Reshaping an antibody against a PepSY domain-containing protein

The target is a PepSY domain-containing protein, or possibly one domain of it, with this sequence: MKKLTALFAATAIALTAGLAQARDLGPDEALKLRDAGTIKSFEELNKNAIAKHPGSSVHDTELEEEYGRYIYQVELRDPQGVKWDLELDAATGAVLKDHQDD

The site spans a loop at residues 21 to 26, helical positions between 27 and 46, and strand positions between 58 and 85.

The starting binder is an antibody Fv, numbered sequentially along VH and VL separately: VH: EVQLVESGGGLVQPGGSLRLSCAASGFPVLLYNINWVRQAPGKGLEWVGEIRNLMLDGTTHYAESVKGRFTISRDDSKNSLYLQMNSLKTEDTAVYYCAREHRGRPSSGRSSNYFEPWGQGTTVTVSS VL: DIVMTQTPLSLSVTPGQPASISCKSSQSLRSGRGKYRLNWVLQKPGQSPQRLIYEHSNRASGVPDRFSGSGSGTDFTLKISRVEAEDVGVYYCMQIADPTTFGQGTKLEIK

Structure prediction before any mutation:
């Protein structure tokens, strides 16, 4: 019986929600998730991002956790120097957002 | 304790070559972007180049002033990176720093990029 | 490349008085994710650079609260509310984009 555990977890979730931000994962965590098969390889995720803007290079990446989902954030620069911010579902490789950076 | 230590600086004639080392402790270099920054005597800081983490396939980028002459490489087994400097010019005289590009997550939950740690620097003098 | 322009290039300040350093970028540093990759670093005499302010307004761990950063878009400011002798050095703004660039530096001295 884990009512106290559930209450403690609910309290932790409420404290996390009070921070109003998703949590970034460090590189070590990202590698563990990839090795566990929880997320796609970085090569596949980057390829999916580049397919949205062919000829682009990957300039930055972050892995976030948001409410039990892993979001792979990618910053691209296309051949004309335009910056694109993408978010991918790291588990599926699907592109969730594609926005031109200011 | 995270630390970067540069070495390999010295006196070299114009046209010569020199290889600098940046040894890391307390973190694996392959997981971070690492930058080289130099400072000529009495001058400001100048970015030289970077090597990117493994999620970015370890790609390298260079300032125009050194492109084609300088090469950054990484040896994961020694947890170190190197700056190979060829065709050296007197204007390459500087203290050379390596710095880790850290991706911090403050209490607000948003990531941010900054350089920490910086090494102590190694001095390169290019003179006849 | 994004040009970072600092003013003034030198300051001479009486201890206990405020100081203000301006940094202007040649193009907006705002990312689409709402981040400003604008940092301030301090290089004390004879030392390597040390981080001071990140994401334009956040103090690094161990930095006294007399230091504050502000700004947006292309205009950023570092303020020291009460300058102390240990604050002597050269202050650089820098942006971490593609590629990283630095301001010229502002030398802070004590009168």
């Amino acid at each position: 019986m884990k009512k106290l555990t559930a209450l403690f977890a609910a309290t932790a979730i409420a404290l996390t929600a009070g921070l109003a931000q998703a949590r970034d994962l460090g590189p070590d965590e990202a590698l563990k998730l990839r090795d566990a098969g929880t997320i796609k390889s970085f090569e596949e995720l980057n390829k999916n991002a580049i397919a949205k803007h062919p000829g682009s290079s990957v300039h930055d990446t972050e892995l976030e956790e948001e409410y039990g989902r892993y979001i792979y954030q990618v910053e691209l620069r296309d051949p004309q120097g335009v910056k694109w911010d993408l978010e991918l579902d790291a588990a599926t490789g699907a592109v969730l957002k594609d926005h031109q950076d200011d | 304790e995270v630390q970067l230590v540069e070495s390999g600086g010295g006196l070299v004639q114009p046209g010569g070559s020199l290889r600098l080392s940046c040894a890391a402790s307390g973190f694996p270099v392959l997981l971070y972007n690492i930058n080289w920054v130099r400072q000529a005597p009495g001058k400001g800081l100048e970015w030289v180049g970077e090597i990117r983490n493994l999620m970015l396939d370890g790609t390298t980028h260079y300032a125009e002033s050194v492109k084609g002459r300088f090469t950054i490489s990484r040896d994961d087994s020694k947890n170190s990176l190197y700056l190979q400097m060829n065709s050296l010019k007197t204007e390459d005289t500087a203290v050379y720093y390596c710095a880790r590009e850290h991706r911090g997550r403050p209490s607000s939950g948003r990531s941010s990029n900054y350089f920490e740690p910086w090494g102590q620097g190694t001095t390169v003098t290019v003179s006849s | 490349d994004i040009v970072m322009t600092q003013t003034p290039l030198s300051l001479s300040v009486t201890p206990g008085q405020p100081a203000s350093i301006s940094c202007k970028s040649s193009q907006s540093l705002r990312s689409g994710r709402g981040k400003y990759r604008l940092n301030w670093v301090l290089q004390k005499p004879g030392q390597s650079p040390q981080r001071l302010i990140y994401e334009h307004s956040n103090r690094a761990s161990g930095v006294p609260d007399r230091f504050s950063g502000s700004g947006s878009g292309t205009d950023f400011t570092l303020k020291i509310s009460r300058v102390e002798a240990e604050d002597v050095g050269v202050y650089y703004c820098m942006q971490i984009a593609d590629p990283t660039t630095f301001g010229q530096g502002t030398k802070l001295e004590i009168k």

All structures and binding effects here are computed predictions rather than laboratory measurements. Each mutant is made from, and compared with, the best design so far, called the reference.

Q: Could you tell me whether VH G109T, VH N113D and VL D98W improve predicted affinity?

A: No, predicted affinity drops. Neither the starting design nor the mutant is placed reliably on the target, so contacts cannot explain why. The start remains the reference.

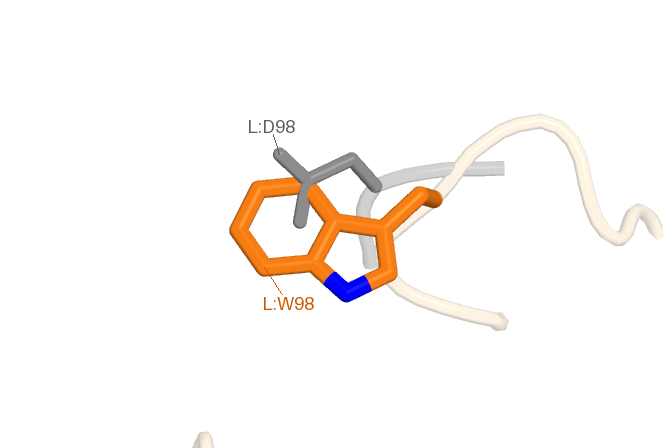
VL D98W, with the old binder laid onto the new pose, shows the old side chain in gray and the new in orange, while target residues, blue in close-ups, are too distant to draw. Each close-up shows one of several predicted models, with close polar atoms joined by dashes; the text goes by what most predictions agree on, which may be fewer bonds.

Q: A quick check on VH L31A with VH R110K: gain, loss or wash?

A: A predicted wash. One mutation trims a CDR-H1 side chain and the other preserves a positive charge in CDR-H3, but the binding position stays uncertain. Neither is kept.

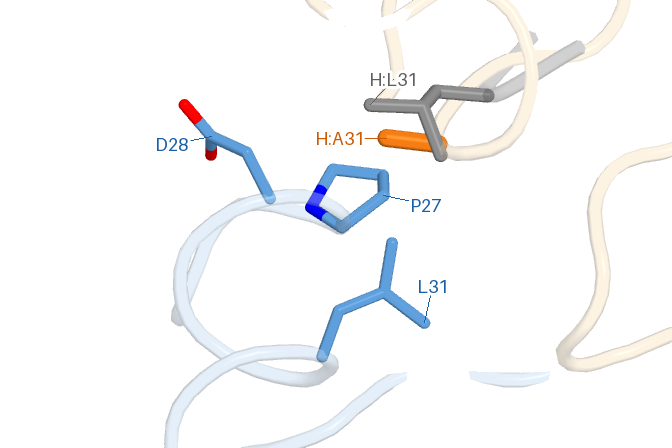
VH L31A is shown with target P27, D28 and L31.

Q: Would VH M55L, VH R103S and VL D98W help or hurt the modelled interaction?

A: They hurt it, and are dropped. With no dependable arrangement of the complex before or after, the loss cannot be traced to a contact.

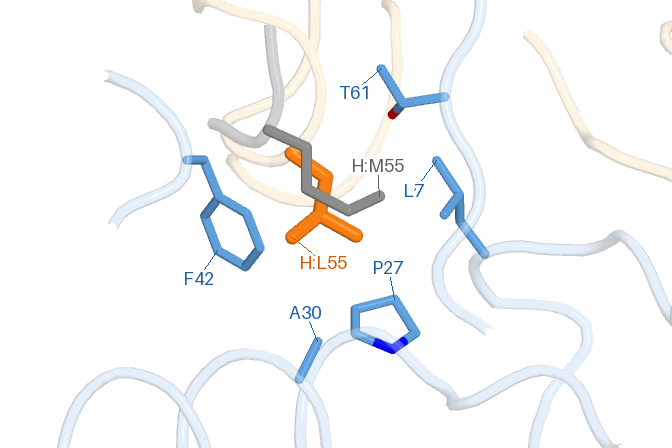
VH M55L appears near target P27, A30, F42 and T61, with the old binder overlaid on the new pose.

Q: Do VH R52P, VH R105K and VL R37K raise predicted binding?

A: They don't; they lower it. The lysines preserve charge, while proline removes a charge and restricts the CDR-H2 backbone. The docking is still too uncertain to assign a cause, and the reference stands.

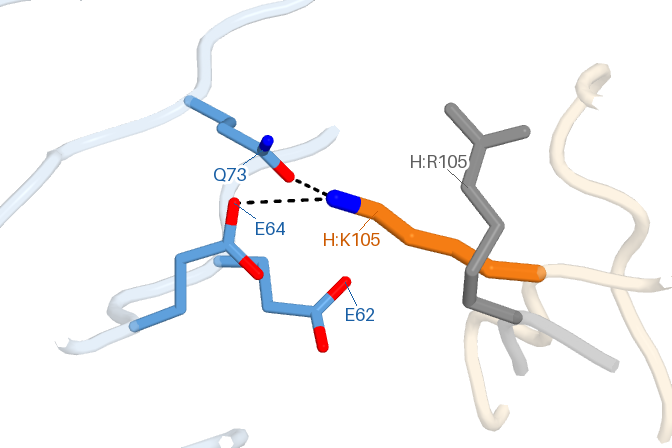
VH R105K appears near target E62, E64 and Q73, with the old binder overlaid on the new pose.

Q: Do VH G109N, VH S111L and VL G32F leave computed affinity unchanged?

A: No, computed affinity increases, and this mutant becomes the reference. The antibody now takes a well-defined position. In CDR-H3, VH N109 rests against target A22 and R23 and forms a backbone-to-backbone hydrogen bond with target D24. VH L111 also lies against D24 and makes a backbone hydrogen bond to it.

In CDR-L1, VL F32 covers target D60, T61, E62, Q73, V74, E75 and D85. Even charged side chains have carbon stems, and a ring can plausibly settle across them where glycine offers nothing. The mutations arrived together, so none earns sole credit.

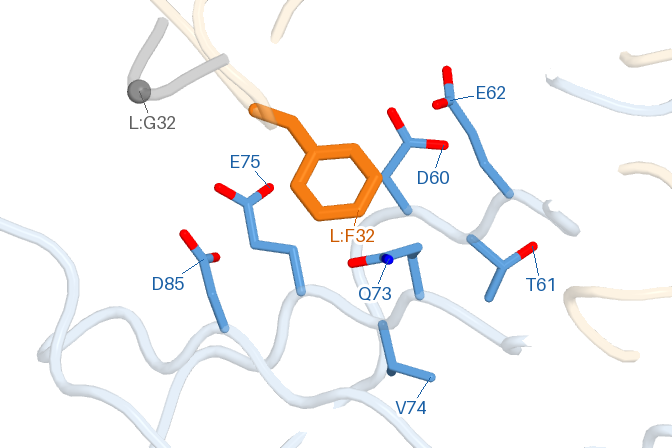
VL G32F appears among target D60, T61, E62, Q73, V74, E75 and D85, with the old binder overlaid on the new pose.

Q: Would VH M55W, VH L56Y and VH N109Y be a gain or a loss for binding?

A: A large predicted loss, so they are discarded. In the reference's CDR-H2, VH M55 nestles against target F42 and Y72, and VH L56 against target V58, D60 and T61. VH N109 holds the target loop. Bulky rings may crowd these spots, though the mutant's placement is too doubtful to confirm that.

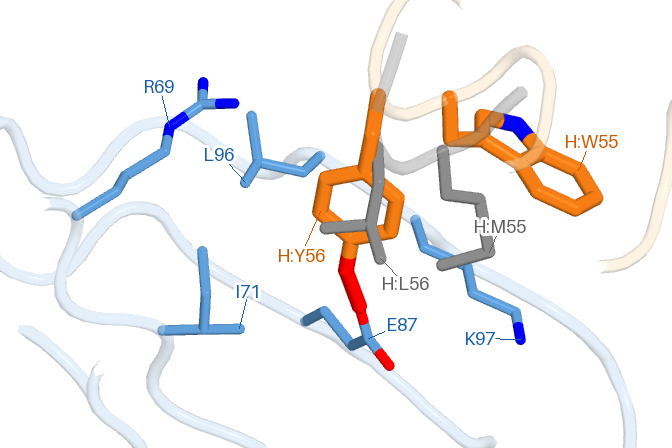
VH M55W and VH L56Y appear near target R69, I71, E87, L96 and K97, with the old binder overlaid on the new pose.

Q: Please tell me whether VH L56Y, VL R37E and VL D98S improve expected affinity.

A: No, expected affinity drops sharply, and the reference stays. Besides enlarging the leucine on the target strand, this mutant alters salt-bridge partners: VL R37 paired with target D60, and VL D98 paired with target R77 while hydrogen bonding to target H59. Glutamate would probably repel D60, and serine has no charge to offer R77. No reliable binding position remains.

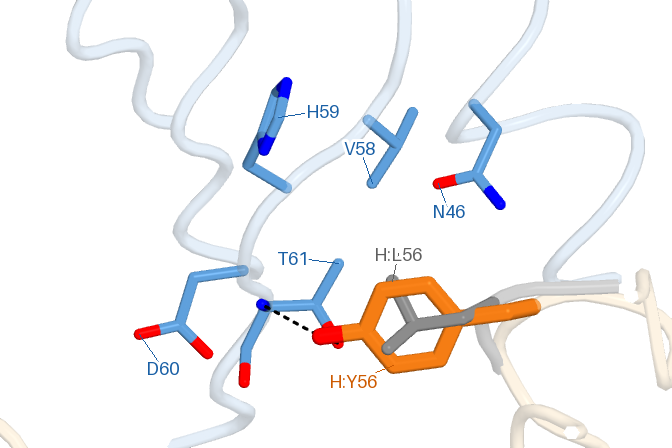
VH L56Y is shown with target N46, V58, H59, D60 and T61.

Q: A quick check on VH L111Y, VL R33L and VL S61V: gain, loss or wash?

A: A predicted loss, and none is kept. VL R33 formed salt bridges with target D24, E62 and E64, which leucine cannot do. Tyrosine may also fit against D24 less well than VH L111, while VL S61 had no consistent contact. The mutant docks uncertainly, so these reasons are inferences.

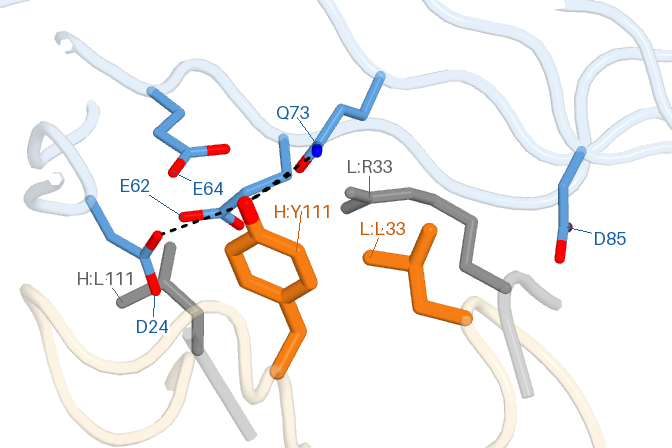
VH L111Y and VL R33L appear near target D24, E62, E64, Q73 and D85, with the old binder overlaid on the new pose.

Q: Would VH M55L, VH R110D and VH L111Y help or hurt the modelled interaction?

A: They hurt it badly, and the reference holds. VH R110 grazed target D24 and VH L111 leaned on it, so an acid and a larger ring may be unwelcome there. Branched leucine might also suit target F42 and Y72 less than flexible methionine. The mutant has no trustworthy placement to separate these possibilities.

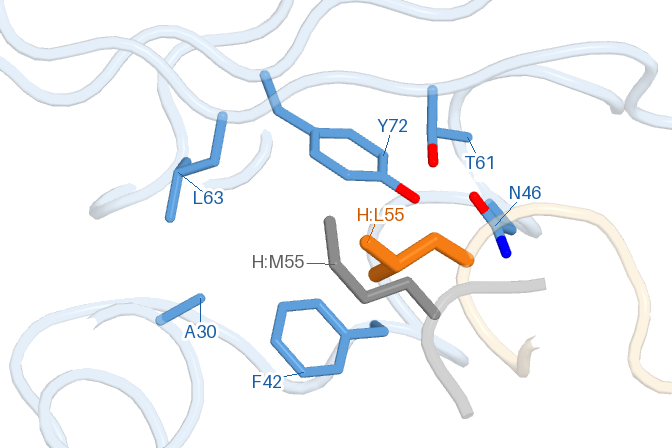
VH M55L is shown with target A30, F42, N46 and Y72.

Q: Say whether VH R52Q, VH L54I and VH P106D raise predicted binding.

A: They don't; predicted binding is about flat. VH R52 hydrogen bonded to the backbone of target V58 and H59, whereas glutamine only brushes H59. VH position 54 trades packing against target F42 for glancing contact with target R34 and F42, and VH position 106 has no lasting contact either way. The contacts don't explain why this thinner interface fares as well. The reference is unchanged.

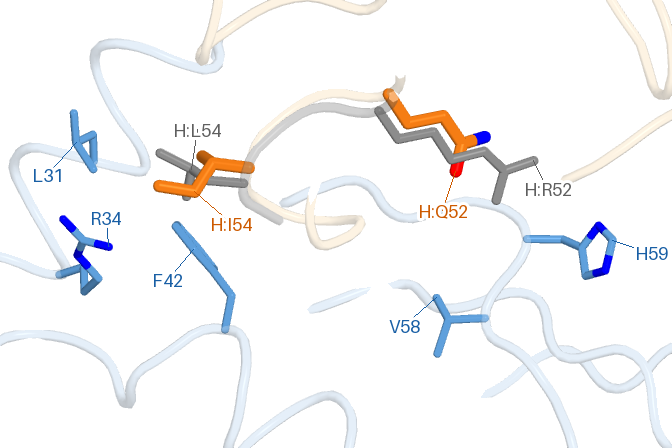
VH L54I and VH R52Q are shown with target L31, R34, F42, V58 and H59.

Q: Do VH M55F and VH N113R leave computed affinity unchanged?

A: Yes, computed affinity is essentially intact, and neither is adopted. VH F55 keeps contact with target F42 and N46, exchanging target Y72 for P27 and A30. VH R113 forms a salt bridge with target D60 where asparagine had no steady partner, but VH L56 stops packing against D60. The gains and losses may cancel.

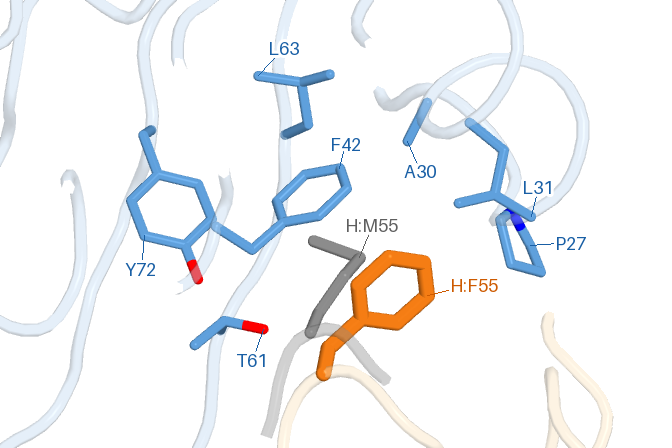
VH M55F is shown with target P27, A30, F42 and Y72.

Q: Would VH M55H, VH P106L and VL K35M be a gain or a loss for binding?

A: A large predicted loss, and all are dropped. Histidine is more polar than the methionine that lay against target F42 and Y72, and VL M35 cannot reproduce lysine's salt bridge with target E62. VH P106 had no regular contact but may shape CDR-H3. Any of these could matter, and the mutant's position is unresolved.

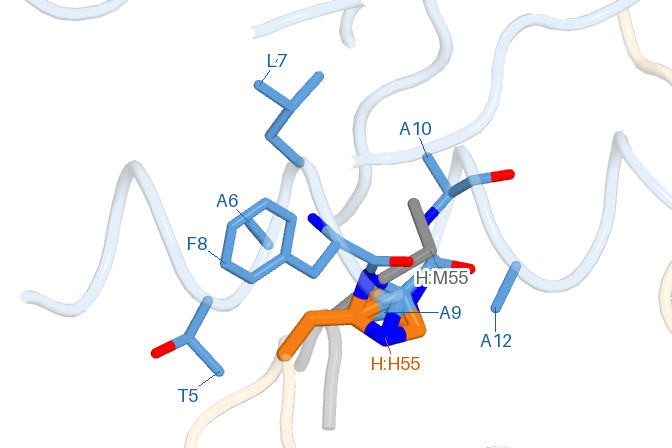
VH M55H appears near target T5 through A10 and A12, with the old binder overlaid on the new pose.

Q: Could you tell me whether VH L54I, VH N113R and VL A97V improve predicted affinity?

A: Yes, predicted affinity improves, making this the reference. VH N113 and VL A97 had no steady contacts. Now VH R113 forms salt bridges with target D60 and E62, and VL V97 makes a backbone hydrogen bond to target H59. VH I54 gives up leucine's contact with target F42 and only skims target L31 and R34.

Elsewhere, VH R103 gains packing against target P27, and VL K35 loses its bridge to target E62. Extra positive charge plausibly suits this acidic strand, but no mutant isolates it, and VH N113R brought no net gain alongside VH M55F.

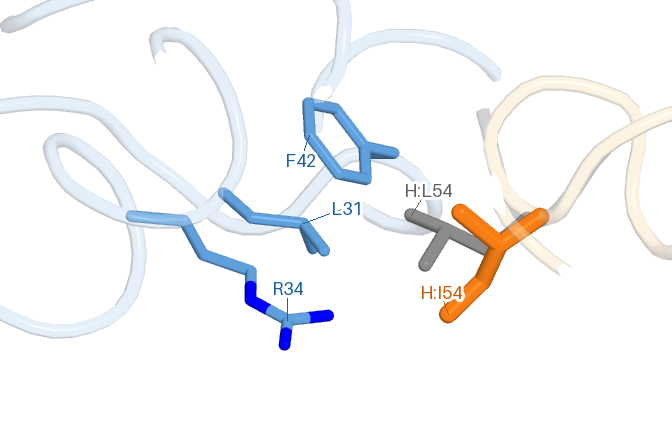
VH L54I is shown with target L31, R34 and F42.

Q: A quick check on VH R103Y with VL I96T: gain, loss or wash?

A: A large predicted gain, and both are kept. VH Y103 still lies against target P27 but gives up arginine's salt bridge with target D60 and hydrogen bond to the target T61 backbone. VL position 96 has no consistent contact before or after.

Other residues adjust: VH M55 reaches target P27, VH L111 reaches target L25, and VL K35 regains its bridge to target E62. Meanwhile, VH Y32 leaves P27, and the bridges from VH R110 to target D24 and VH R113 to target E62 disappear. Aromatic rings often sit well against proline, and threonine might reshape CDR-L3, but the contacts alone don't explain so large a gain.

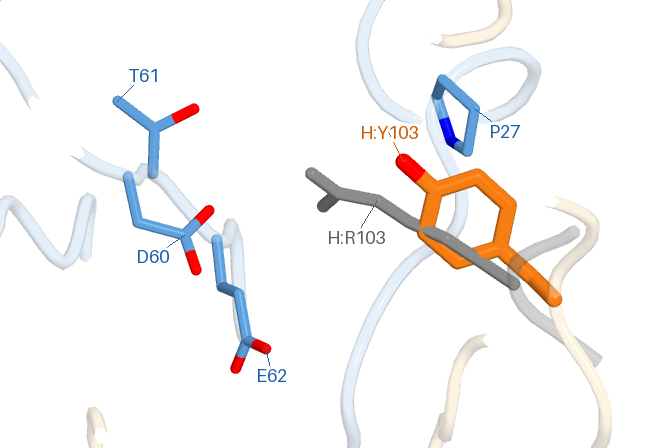
VH R103Y is shown with target P27, D60, T61 and E62.

This mutant is the best design overall, predicted to bind far better than the start. It carries VH L54I, R103Y, G109N, S111L and N113R, plus VL G32F, I96T and A97V.

Its sequence is: VH: EVQLVESGGGLVQPGGSLRLSCAASGFPVLLYNINWVRQAPGKGLEWVGEIRNIMLDGTTHYAESVKGRFTISRDDSKNSLYLQMNSLKTEDTAVYYCAREHYGRPSSNRLSRYFEPWGQGTTVTVSS VL: DIVMTQTPLSLSVTPGQPASISCKSSQSLRSFRGKYRLNWVLQKPGQSPQRLIYEHSNRASGVPDRFSGSGSGTDFTLKISRVEAEDVGVYYCMQTVDPTTFGQGTKLEIK

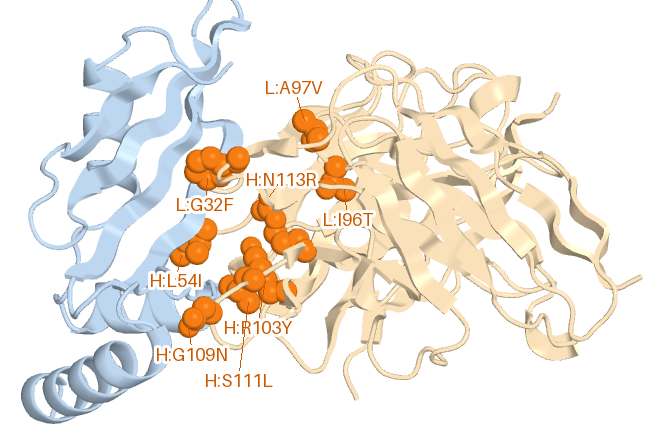
The whole final complex shows the target in pale blue, the binder in pale orange and side chains that differ from the start as orange spheres.

The predictions favor positive side chains facing this target's acids: VL R33, K35 and R37 and VH R113 around target D24, D60, E62 and E64, and VH R105 at target E29. The charges reverse at VL D98, which meets target R77.

They also favor an aromatic ring at VL 32 across the strands, and nonpolar or aromatic side chains at VH 31, 55 and 103 around target P27, with VH M55 extending to target F42 and Y72. Leucine suits VH 56 beside target V58. Hydrogen bonds involving backbone tie VH N109 and L111 to target D24, and VH R52 and VL V97 to target H59.

They argue against stripping the CDR-L1 positive charges, replacing VL D98, putting an acid at VH 110, tyrosine at VH 56, 109 or 111, or tryptophan, histidine or leucine at VH 55. Each warning comes from mutations made in combination, so it marks a suspect rather than a proven cause.